# Shaping a minibinder for an AraC effector-binding domain

The target is an AraC effector-binding domain-containing protein from Pseudomonadota.

Target sequence: MEIQIVEFPEAAVAAVEHRGPPELEHETSQRLIRWRMRNGISPQQGRTFGIHYTDPGRIAPELHRADFCVSYSGHIEPNDEGVVAKVIPRLRCAVARHTGSRRYITAADYLGRVWLPQSGETAGAFPIFFRYVNVGPGVQEHEMLTDVYLPLGAIAET

Starting binder sequence: SRIIRLLREGREMLEEGIISREDFEFLVEIYERYKKRERKEERGEEVGEEDLTEEEAENIIEWFKAMARNMLDI

Computed backbone of the complex, before any changes:
Amino acid sequence: MEIQIVEFPEAAVAAVEHRGPPELEHETSQRLIRWRMRNGISPQQGRTFGIHYTDPGRIAPELHRADFCVSYSGHIEPNDEGVVAKVIPRLRCAVARHTGSRRYITAADYLGRVWLPQSGETAGAFPIFFRYVNVGPGVQEHEMLTDVYLPLGAIAET
Amino acid sequence: SRIIRLLREGREMLEEGIISREDFEFLVEIYERYKKRERKEERGEEVGEEDLTEEEAENIIEWFKAMARNMLDI
Repeated sequence: MEIQIVEFPEAAVAAVEHRGPPELEHETSQRLIRWRMRNGISPQQGRTFGIHYTDPGRIAPELHRADFCVSYSGHIEPNDEGVVAKVIPRLRCAVARHTGSRRYITAADYLGRVWLPQSGETAGAFPIFFRYVNVGPGVQEHEMLTDVYLPLGAIAET
Repeated sequence: SRIIRLLREGREMLEEGIISREDFEFLVEIYERYKKRERKEERGEEVGEEDLTEEEAENIIEWFKAMARNMLDI
């Protein structure tokens, strides 16, 4: 698996917050989809992200936390879908591309469990996050591309 | 007629549990934006940015239903 170290530029986003079991993430993401469509924001006009504050395989399901985001820098009015403005900061990241199903993103495990311990790098404070490169009903599962971003810490001087 | 068929299919998806009540209410809202535009045009009134043409409403409803069936992220 090819790993690149990149600088992720700061990104303003419209986000919905998921709190609870991972099997309910679909319902949370539908809130963002409804909001986006009400506001005329197409998938082609921006980037789509998922920020994982917890690993759903390693925490009690009710404590799982993730954000679903689309690029958006405009004003966000208070709304019934719970969409709020957030910022993904400028970050130095290790990046791997995952192809296929988003239900099990093996590149995330690889980056955190295999690559990072051998890399000489440390994990940064910002959570692992995904860019969903292609979205929409015309995308078949085998065509799905997801970029996995592992934020890195500062290199300690010894 | 096409938009009415799409809404009937949405109602079937609701009855089957594929979409939520909130999702179906959203589809109805999109249809109503089209109907509101249609009524404004019949009265010679100015249409706003939130008013949808029939084609725009149909595309939104069709895209949303397809996303819900495939369980895709945004």

However plausible they seem, all structures and binding effects here are computed, not measured.

## The second and third helices

What happens with F26Y and E29W, when the binder's Phe26 lies against the target's Arg34, Met37 and Arg38, and its Glu29 pairs with that same Arg38? Predicted affinity decreases sharply, and the mutant cannot be placed reliably. Trading a salt bridge for a bulky ring may be responsible, though the added hydroxyl could contribute.

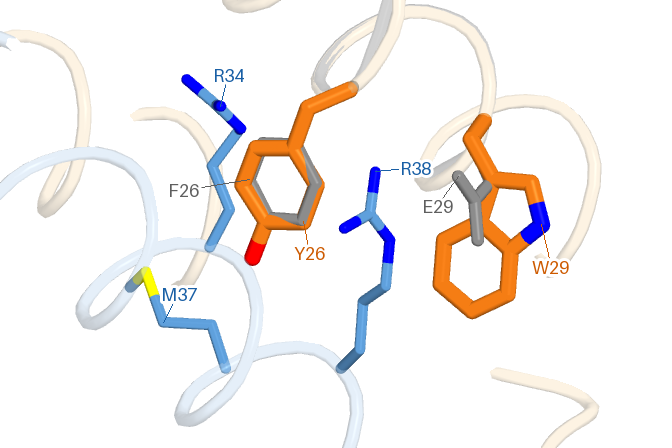
F26Y and E29W on the earlier pose, with old side chains gray, new ones orange, and target residues Arg34, Met37 and Arg38 blue. Throughout, dashed lines are the polar contacts of just the one model drawn; some don't hold up in repeat predictions, and the text doesn't count them.

What about N70Q and M71F, where Asn70 grazes the target's Pro137 and Met71 rests on the target's His26? Predicted affinity increases greatly, and both mutations enter the baseline. The pose shifts: Gln70 meets the target's Val135, Gly136 and Met144 and hydrogen-bonds to its backbone at Gly136 and Val139, while Phe71 sits against the target's Tyr132 and Val135. Either mutation could drive the gain.

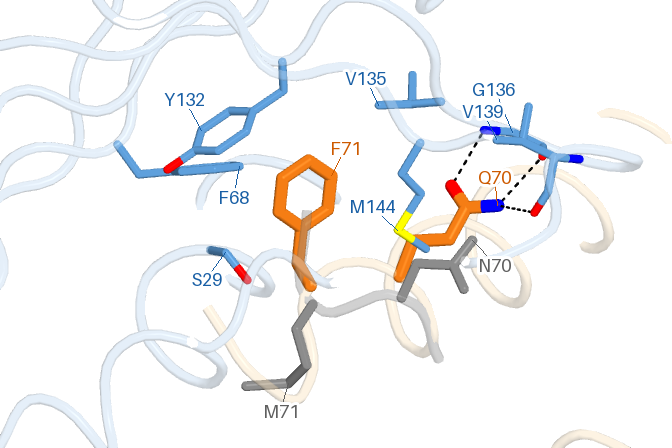
N70Q and M71F, with the old binder on the new pose, near target residues Tyr132, Val135, Gly136 and Met144.

How do W63Y and F71L fare, with Trp63 spanning the target's Pro43, Gln44 and Val135 through Pro137, and Phe71 on the target's Tyr132 and Val135? Predicted affinity decreases. Tyr63 touches the target's Met37, Pro43 and Pro137, and Leu71 merely brushes the target's His26. Both leave the target's Val135, which may explain the cost.

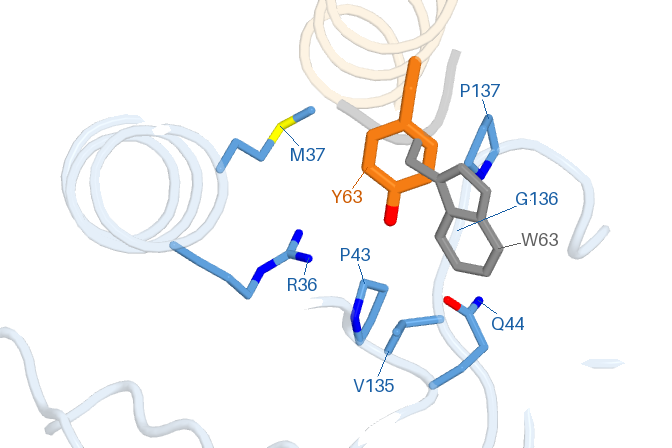
W63Y beside target residues Met37, Pro43 and Pro137.

Suppose F71L comes with I74F instead, replacing the ring on the target's Tyr132 and Val135 and the isoleucine on its Phe68? The result is a decrease in predicted affinity. Both new residues reach the target's Tyr132, and Phe74 retains the isoleucine's partner, but a terminal ring apparently cannot stand in for one at 71.

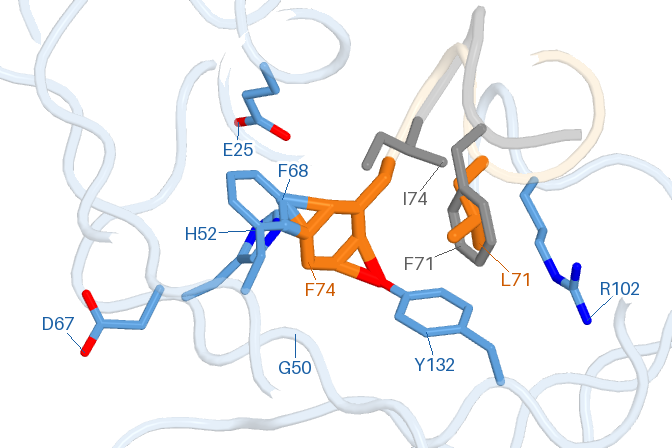
F71L and I74F near target residues Phe68 and Tyr132.

What follows from W63F and L72I, which alter the tryptophan between the target's Pro43 and Pro137 loops and the leucine on its His26? Predicted affinity decreases steeply. Phe63 keeps most of the tryptophan's partners, while Ile72 nearly loses the histidine. These modest changes do not readily explain so large a drop.

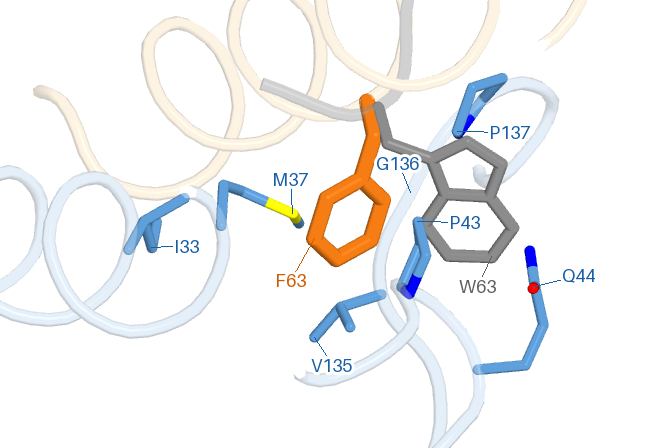
W63F among target residues Met37, Pro43 and Pro137.

## Around the target's Gln30 and Arg34, and its Tyr132

What does D23S do, given that Asp23 touches the target's Gln30 and forms a salt bridge with its Arg34? Predicted affinity increases, and Ser23 joins the baseline. It hydrogen-bonds to both residues, and the binder's Ile19, Phe64 and Ser20 backbone gain contact with that glutamine. The smaller side chain probably lets the binder settle closer.

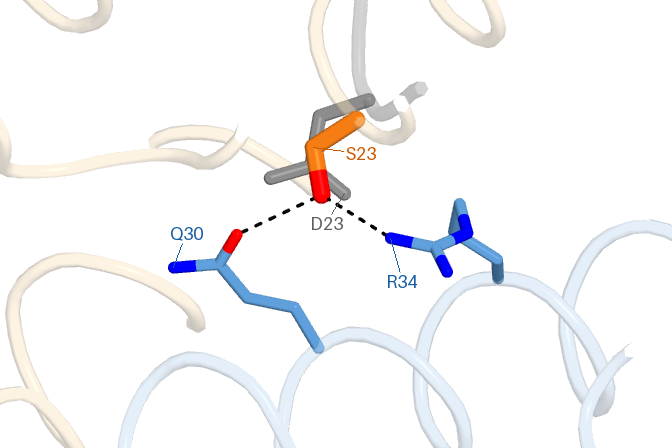
D23S with target residues Gln30 and Arg34.

Where do F64V and Q70V lead, when Phe64 covers the target's Gln30, Ile33, Arg34 and Met37, and Gln70 holds the target's Gly136 loop? They bring a large decrease in predicted affinity, with no dependable pose. Valine is short and favors helices poorly, so both packing and the third helix may suffer.

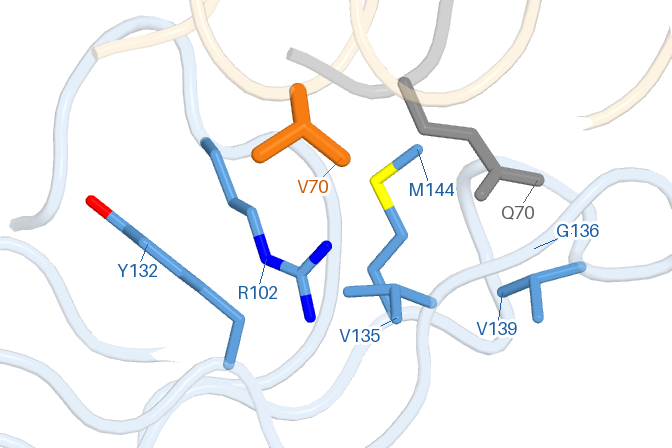
Q70V near target residues Val135, Gly136, Val139 and Met144.

And F71G with D73I, where Phe71 meets the target's Tyr132 and Val135, and Asp73 pairs with the target's Arg103? Predicted affinity decreases markedly. Gly71 makes no lasting contact, Ile73 offers only a backbone hydrogen bond to the target's Tyr132, and Leu72 leaves the target's His26. The missing ring, lost charge and glycine's flexibility could all contribute.

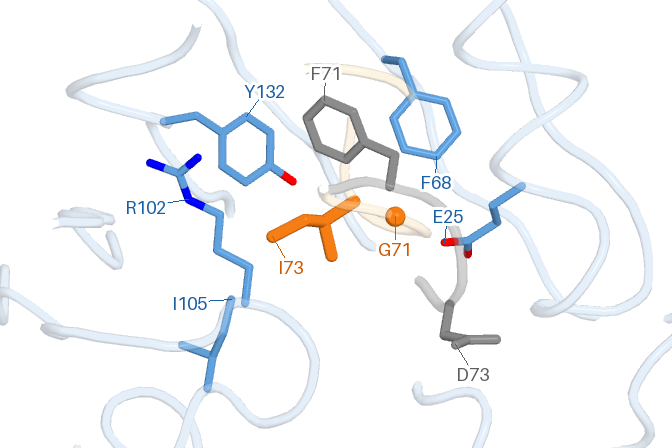
F71G and D73I, with the old binder on the new pose, near target residues Phe68, Arg102 and Tyr132.

What if F26V and F71Y change two rings, one on the target's Arg34, Met37 and Arg38, the other on its Tyr132 and Val135? Predicted affinity decreases greatly. Val26 keeps only the target's Arg34, Tyr71 moves to the target's Ser29, Ile33 and Thr48, and Gln70 loses its bond to the target's Val139. Both patches probably loosen.

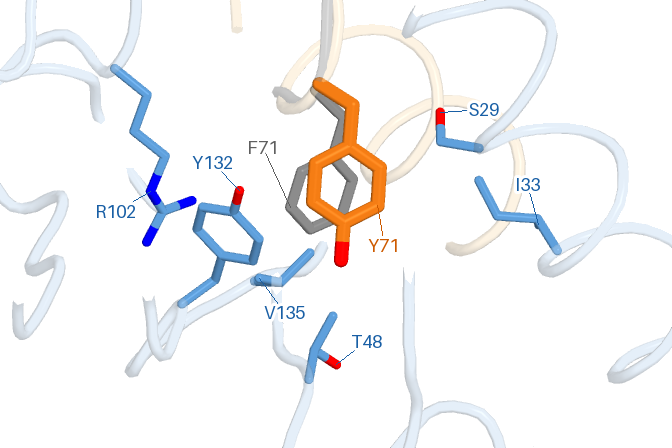
F71Y among target residues Ser29, Ile33, Thr48 and Tyr132.

How about E22D and F26E, with Glu22 skimming the target's Arg34 and Phe26 covering the target's Arg34, Met37 and Arg38? No trustworthy pose emerges, and predicted affinity decreases sharply. Arginines can attract acids, but their hydrocarbon stems and the methionine also form a greasy surface that likely prefers a ring.

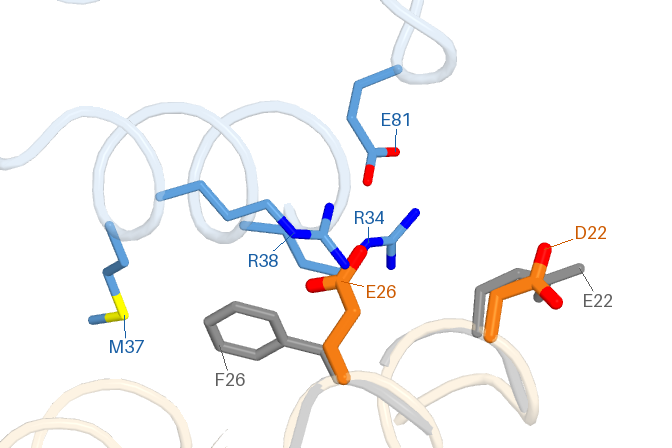
E22D and F26E on the earlier pose, near target residues Arg34, Met37 and Arg38.

What comes of F64V with Q70R, replacing the ring beside the target's Ile33 and the glutamine bonded to its Gly136 and Val139? Predicted affinity decreases heavily, leaving the placement uncertain. Both mutants carrying Val64 behave this way, which casts suspicion on that mutation without isolating it.

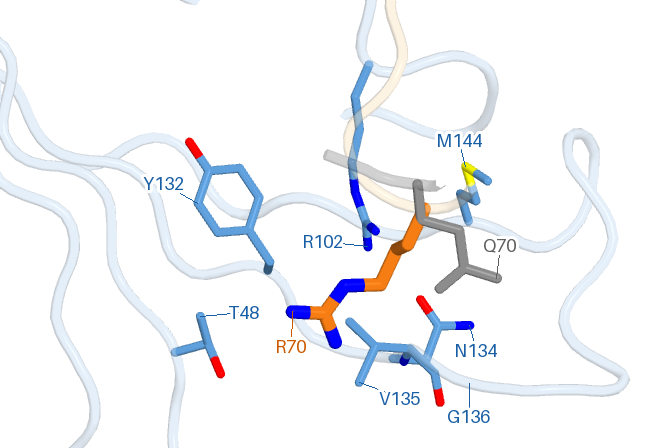
Q70R on the earlier pose, near target residues Arg102, Val135 and Met144.

What should we expect from F26D and Q70N, at the ring on the target's Arg34, Met37 and Arg38 and the glutamine on its Gly136 loop? The decrease in predicted affinity is large, and no pose is convincing. Burying an acid where the ring sat may be costly, although the shorter amide could share the blame.

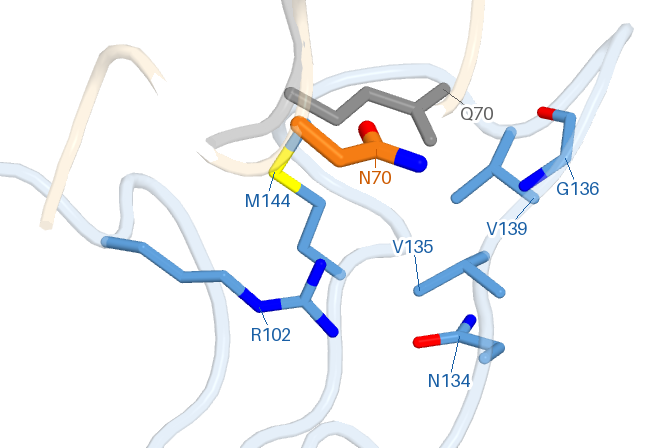
Q70N near target residues Val135, Gly136 and Val139.

## The second helix beyond the contact surface

What effect do V28F and E32R have, when neither Val28 nor Glu32 steadily touches the target? Predicted affinity increases, and both are carried into the baseline. The new residues make no steady contact either, so the interface does not explain the gain.

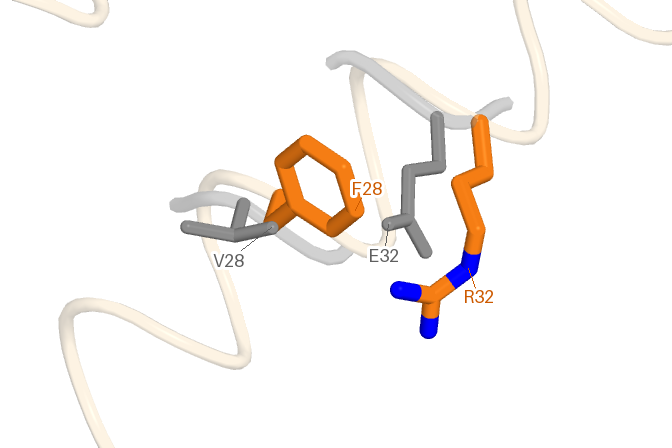
V28F and E32R, with no target residue near enough to draw.

## The third helix between the target's Ile33 and Val135

How does M67I play out, with Met67 now among the target's Ile33, Arg36, Pro43 and Val135? Predicted affinity decreases. Of those target residues, Ile67 keeps only Ile33 and Val135, suggesting that a shorter, branched chain lacks the necessary reach.

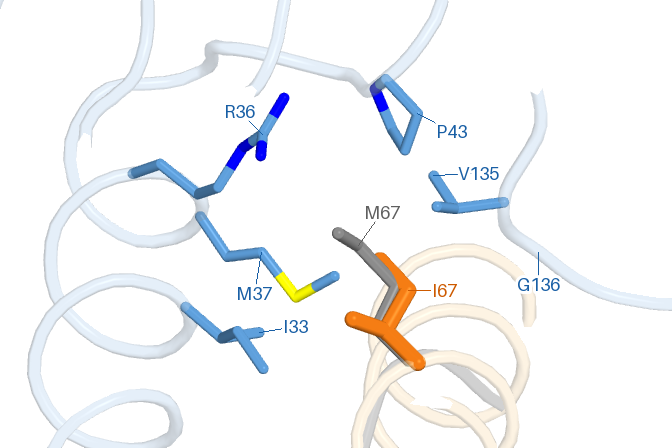
M67I among target residues Ile33, Arg36, Pro43 and Val135.

And if M67D puts an acid where methionine touches the target's Ile33, Arg36, Pro43 and Val135? Here predicted affinity decreases sharply. Asp67 keeps the isoleucine and forms a salt bridge with the arginine, but loses the other partners, while Gln70 releases the target's Val139. The charge pair seemingly cannot repay the lost contacts.

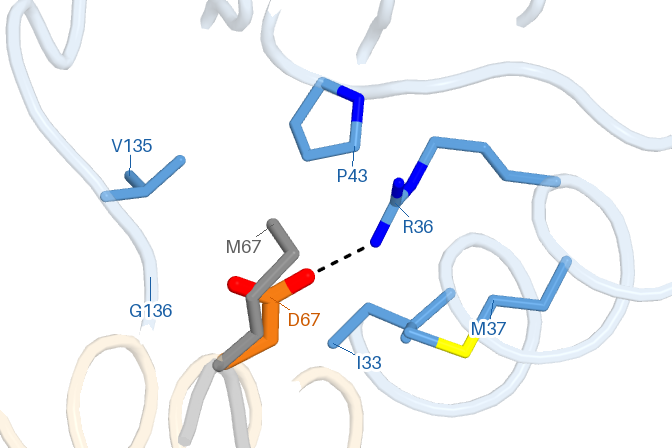
M67D among target residues Ile33, Arg36, Pro43 and Val135.

What do I18M and F71W bring, where Ile18 bonds through its backbone to the target's Gln30 and Phe71 rests on the target's Tyr132 and Val135? Predicted affinity decreases. Met18 preserves the bond, and Trp71 touches the target's Leu32, Ile33, Thr48, Phe68 and Tyr132 but leaves its Val135. The position of the ring may matter more than the breadth of its contact.

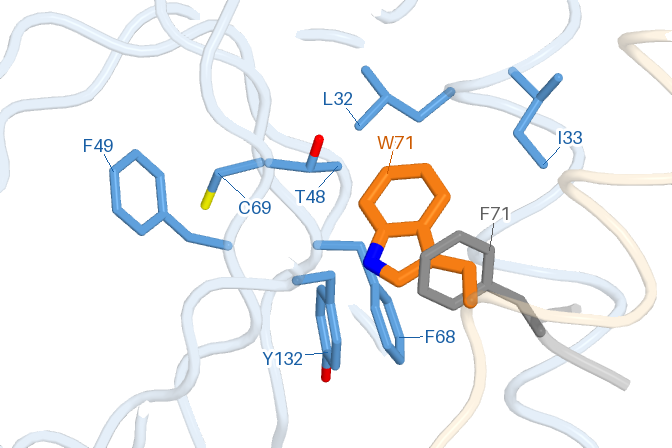
F71W among target residues Leu32, Ile33, Thr48, Phe68 and Tyr132.

What of G17W and M67V, with Gly17 just reaching the target's His26 and Met67 spanning the target's Ile33, Arg36, Pro43 and Val135? This mutant's predicted affinity decreases. Trp17 gains a backbone hydrogen bond to the histidine, but Val67 retains only the isoleucine, again suggesting that length matters at 67.

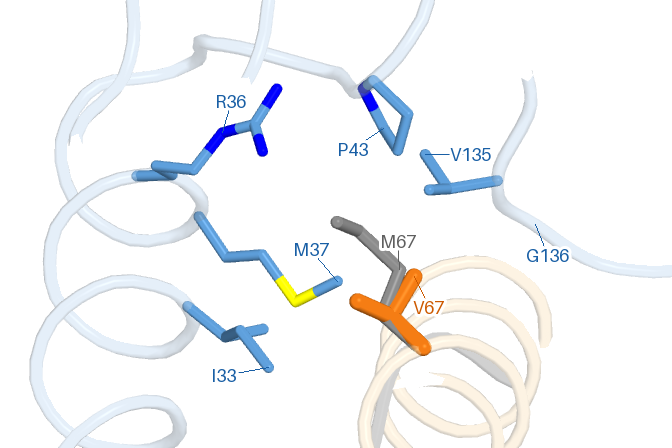
M67V near target residues Ile33, Arg36 and Val135.

What happens with Q70D, given that Gln70 lies against the target's Val135, Gly136 and Met144 and bonds to its backbone at Gly136 and Val139? Predicted affinity is essentially unchanged, and the baseline keeps Gln70. Asp70 retains only the bond to the target's Gly136, so glutamine's other contacts may be worth less than they appear.

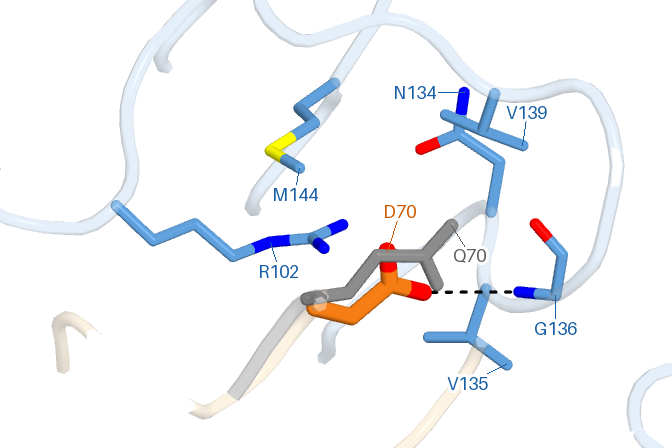
Q70D near target residues Val135, Gly136, Val139 and Met144.

How do W63D and M67E compare, replacing the tryptophan on the target's Met37, Ser42, Pro43 and Pro137 and the methionine on its Ile33, Arg36, Pro43 and Val135? Predicted affinity holds about level, and neither is kept. Asp63 touches only the target's Pro137, while Glu67 pairs with the target's Arg36 and still reaches its Ile33 and Val135. Glutamate's length may allow both charge pairing and packing, perhaps offsetting the lost ring with help from new contacts elsewhere.

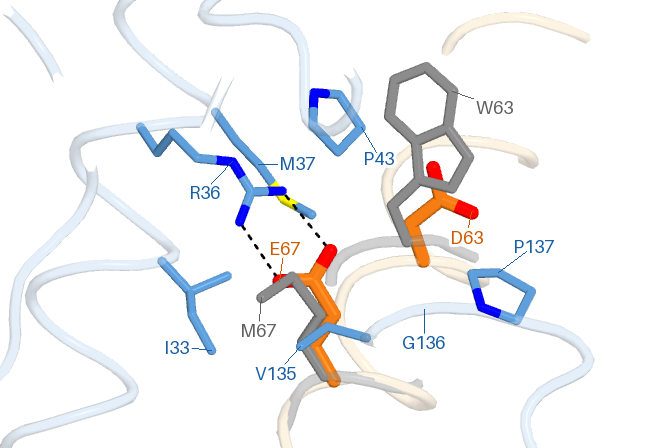
W63D and M67E among target residues Ile33, Arg36, Val135 and Pro137.

## The whole interface

The best design carries D23S, V28F, E32R, N70Q and M71F, with a confidently modelled interface and predicted affinity far above the start.

Final binder sequence: SRIIRLLREGREMLEEGIISRESFEFLFEIYRRYKKRERKEERGEEVGEEDLTEEEAENIIEWFKAMARQFLDI

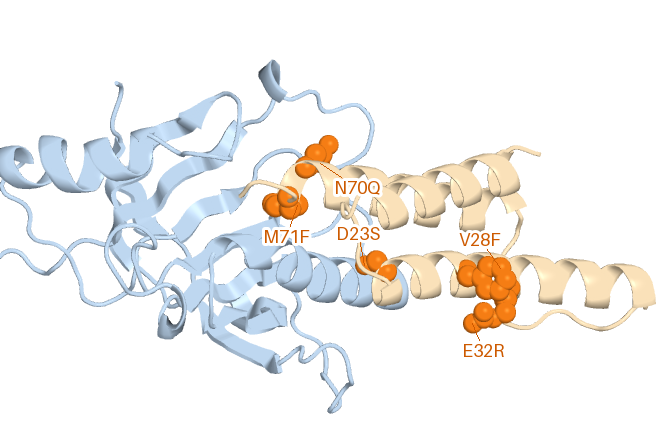
The final complex, with the target pale blue, the binder pale orange and the changed side chains as orange spheres.

Along the target's Gln30 to Arg38 helix, the predictions favor a small hydrogen-bonding serine at binder position 23 and phenylalanines at 26 and 64. They also favor phenylalanine at 71, against the target's Tyr132 and Val135, leucine at 72, and acids at 29 and 73 facing the target's Arg38 and Arg103. Except for the serine, these preferences rest on paired mutations, as does the unexplained benefit of Phe28 and Arg32.

Binder position 67 does best with a long, unbranched chain: methionine alongside Trp63, or glutamate alongside Asp63. Position 70 accepts glutamine or aspartate, both bonding to the target's Gly136 backbone. The predictions argue against shortening 67, putting small or acidic residues at 26, placing valine at 64, or exchanging Phe71 for something smaller or larger.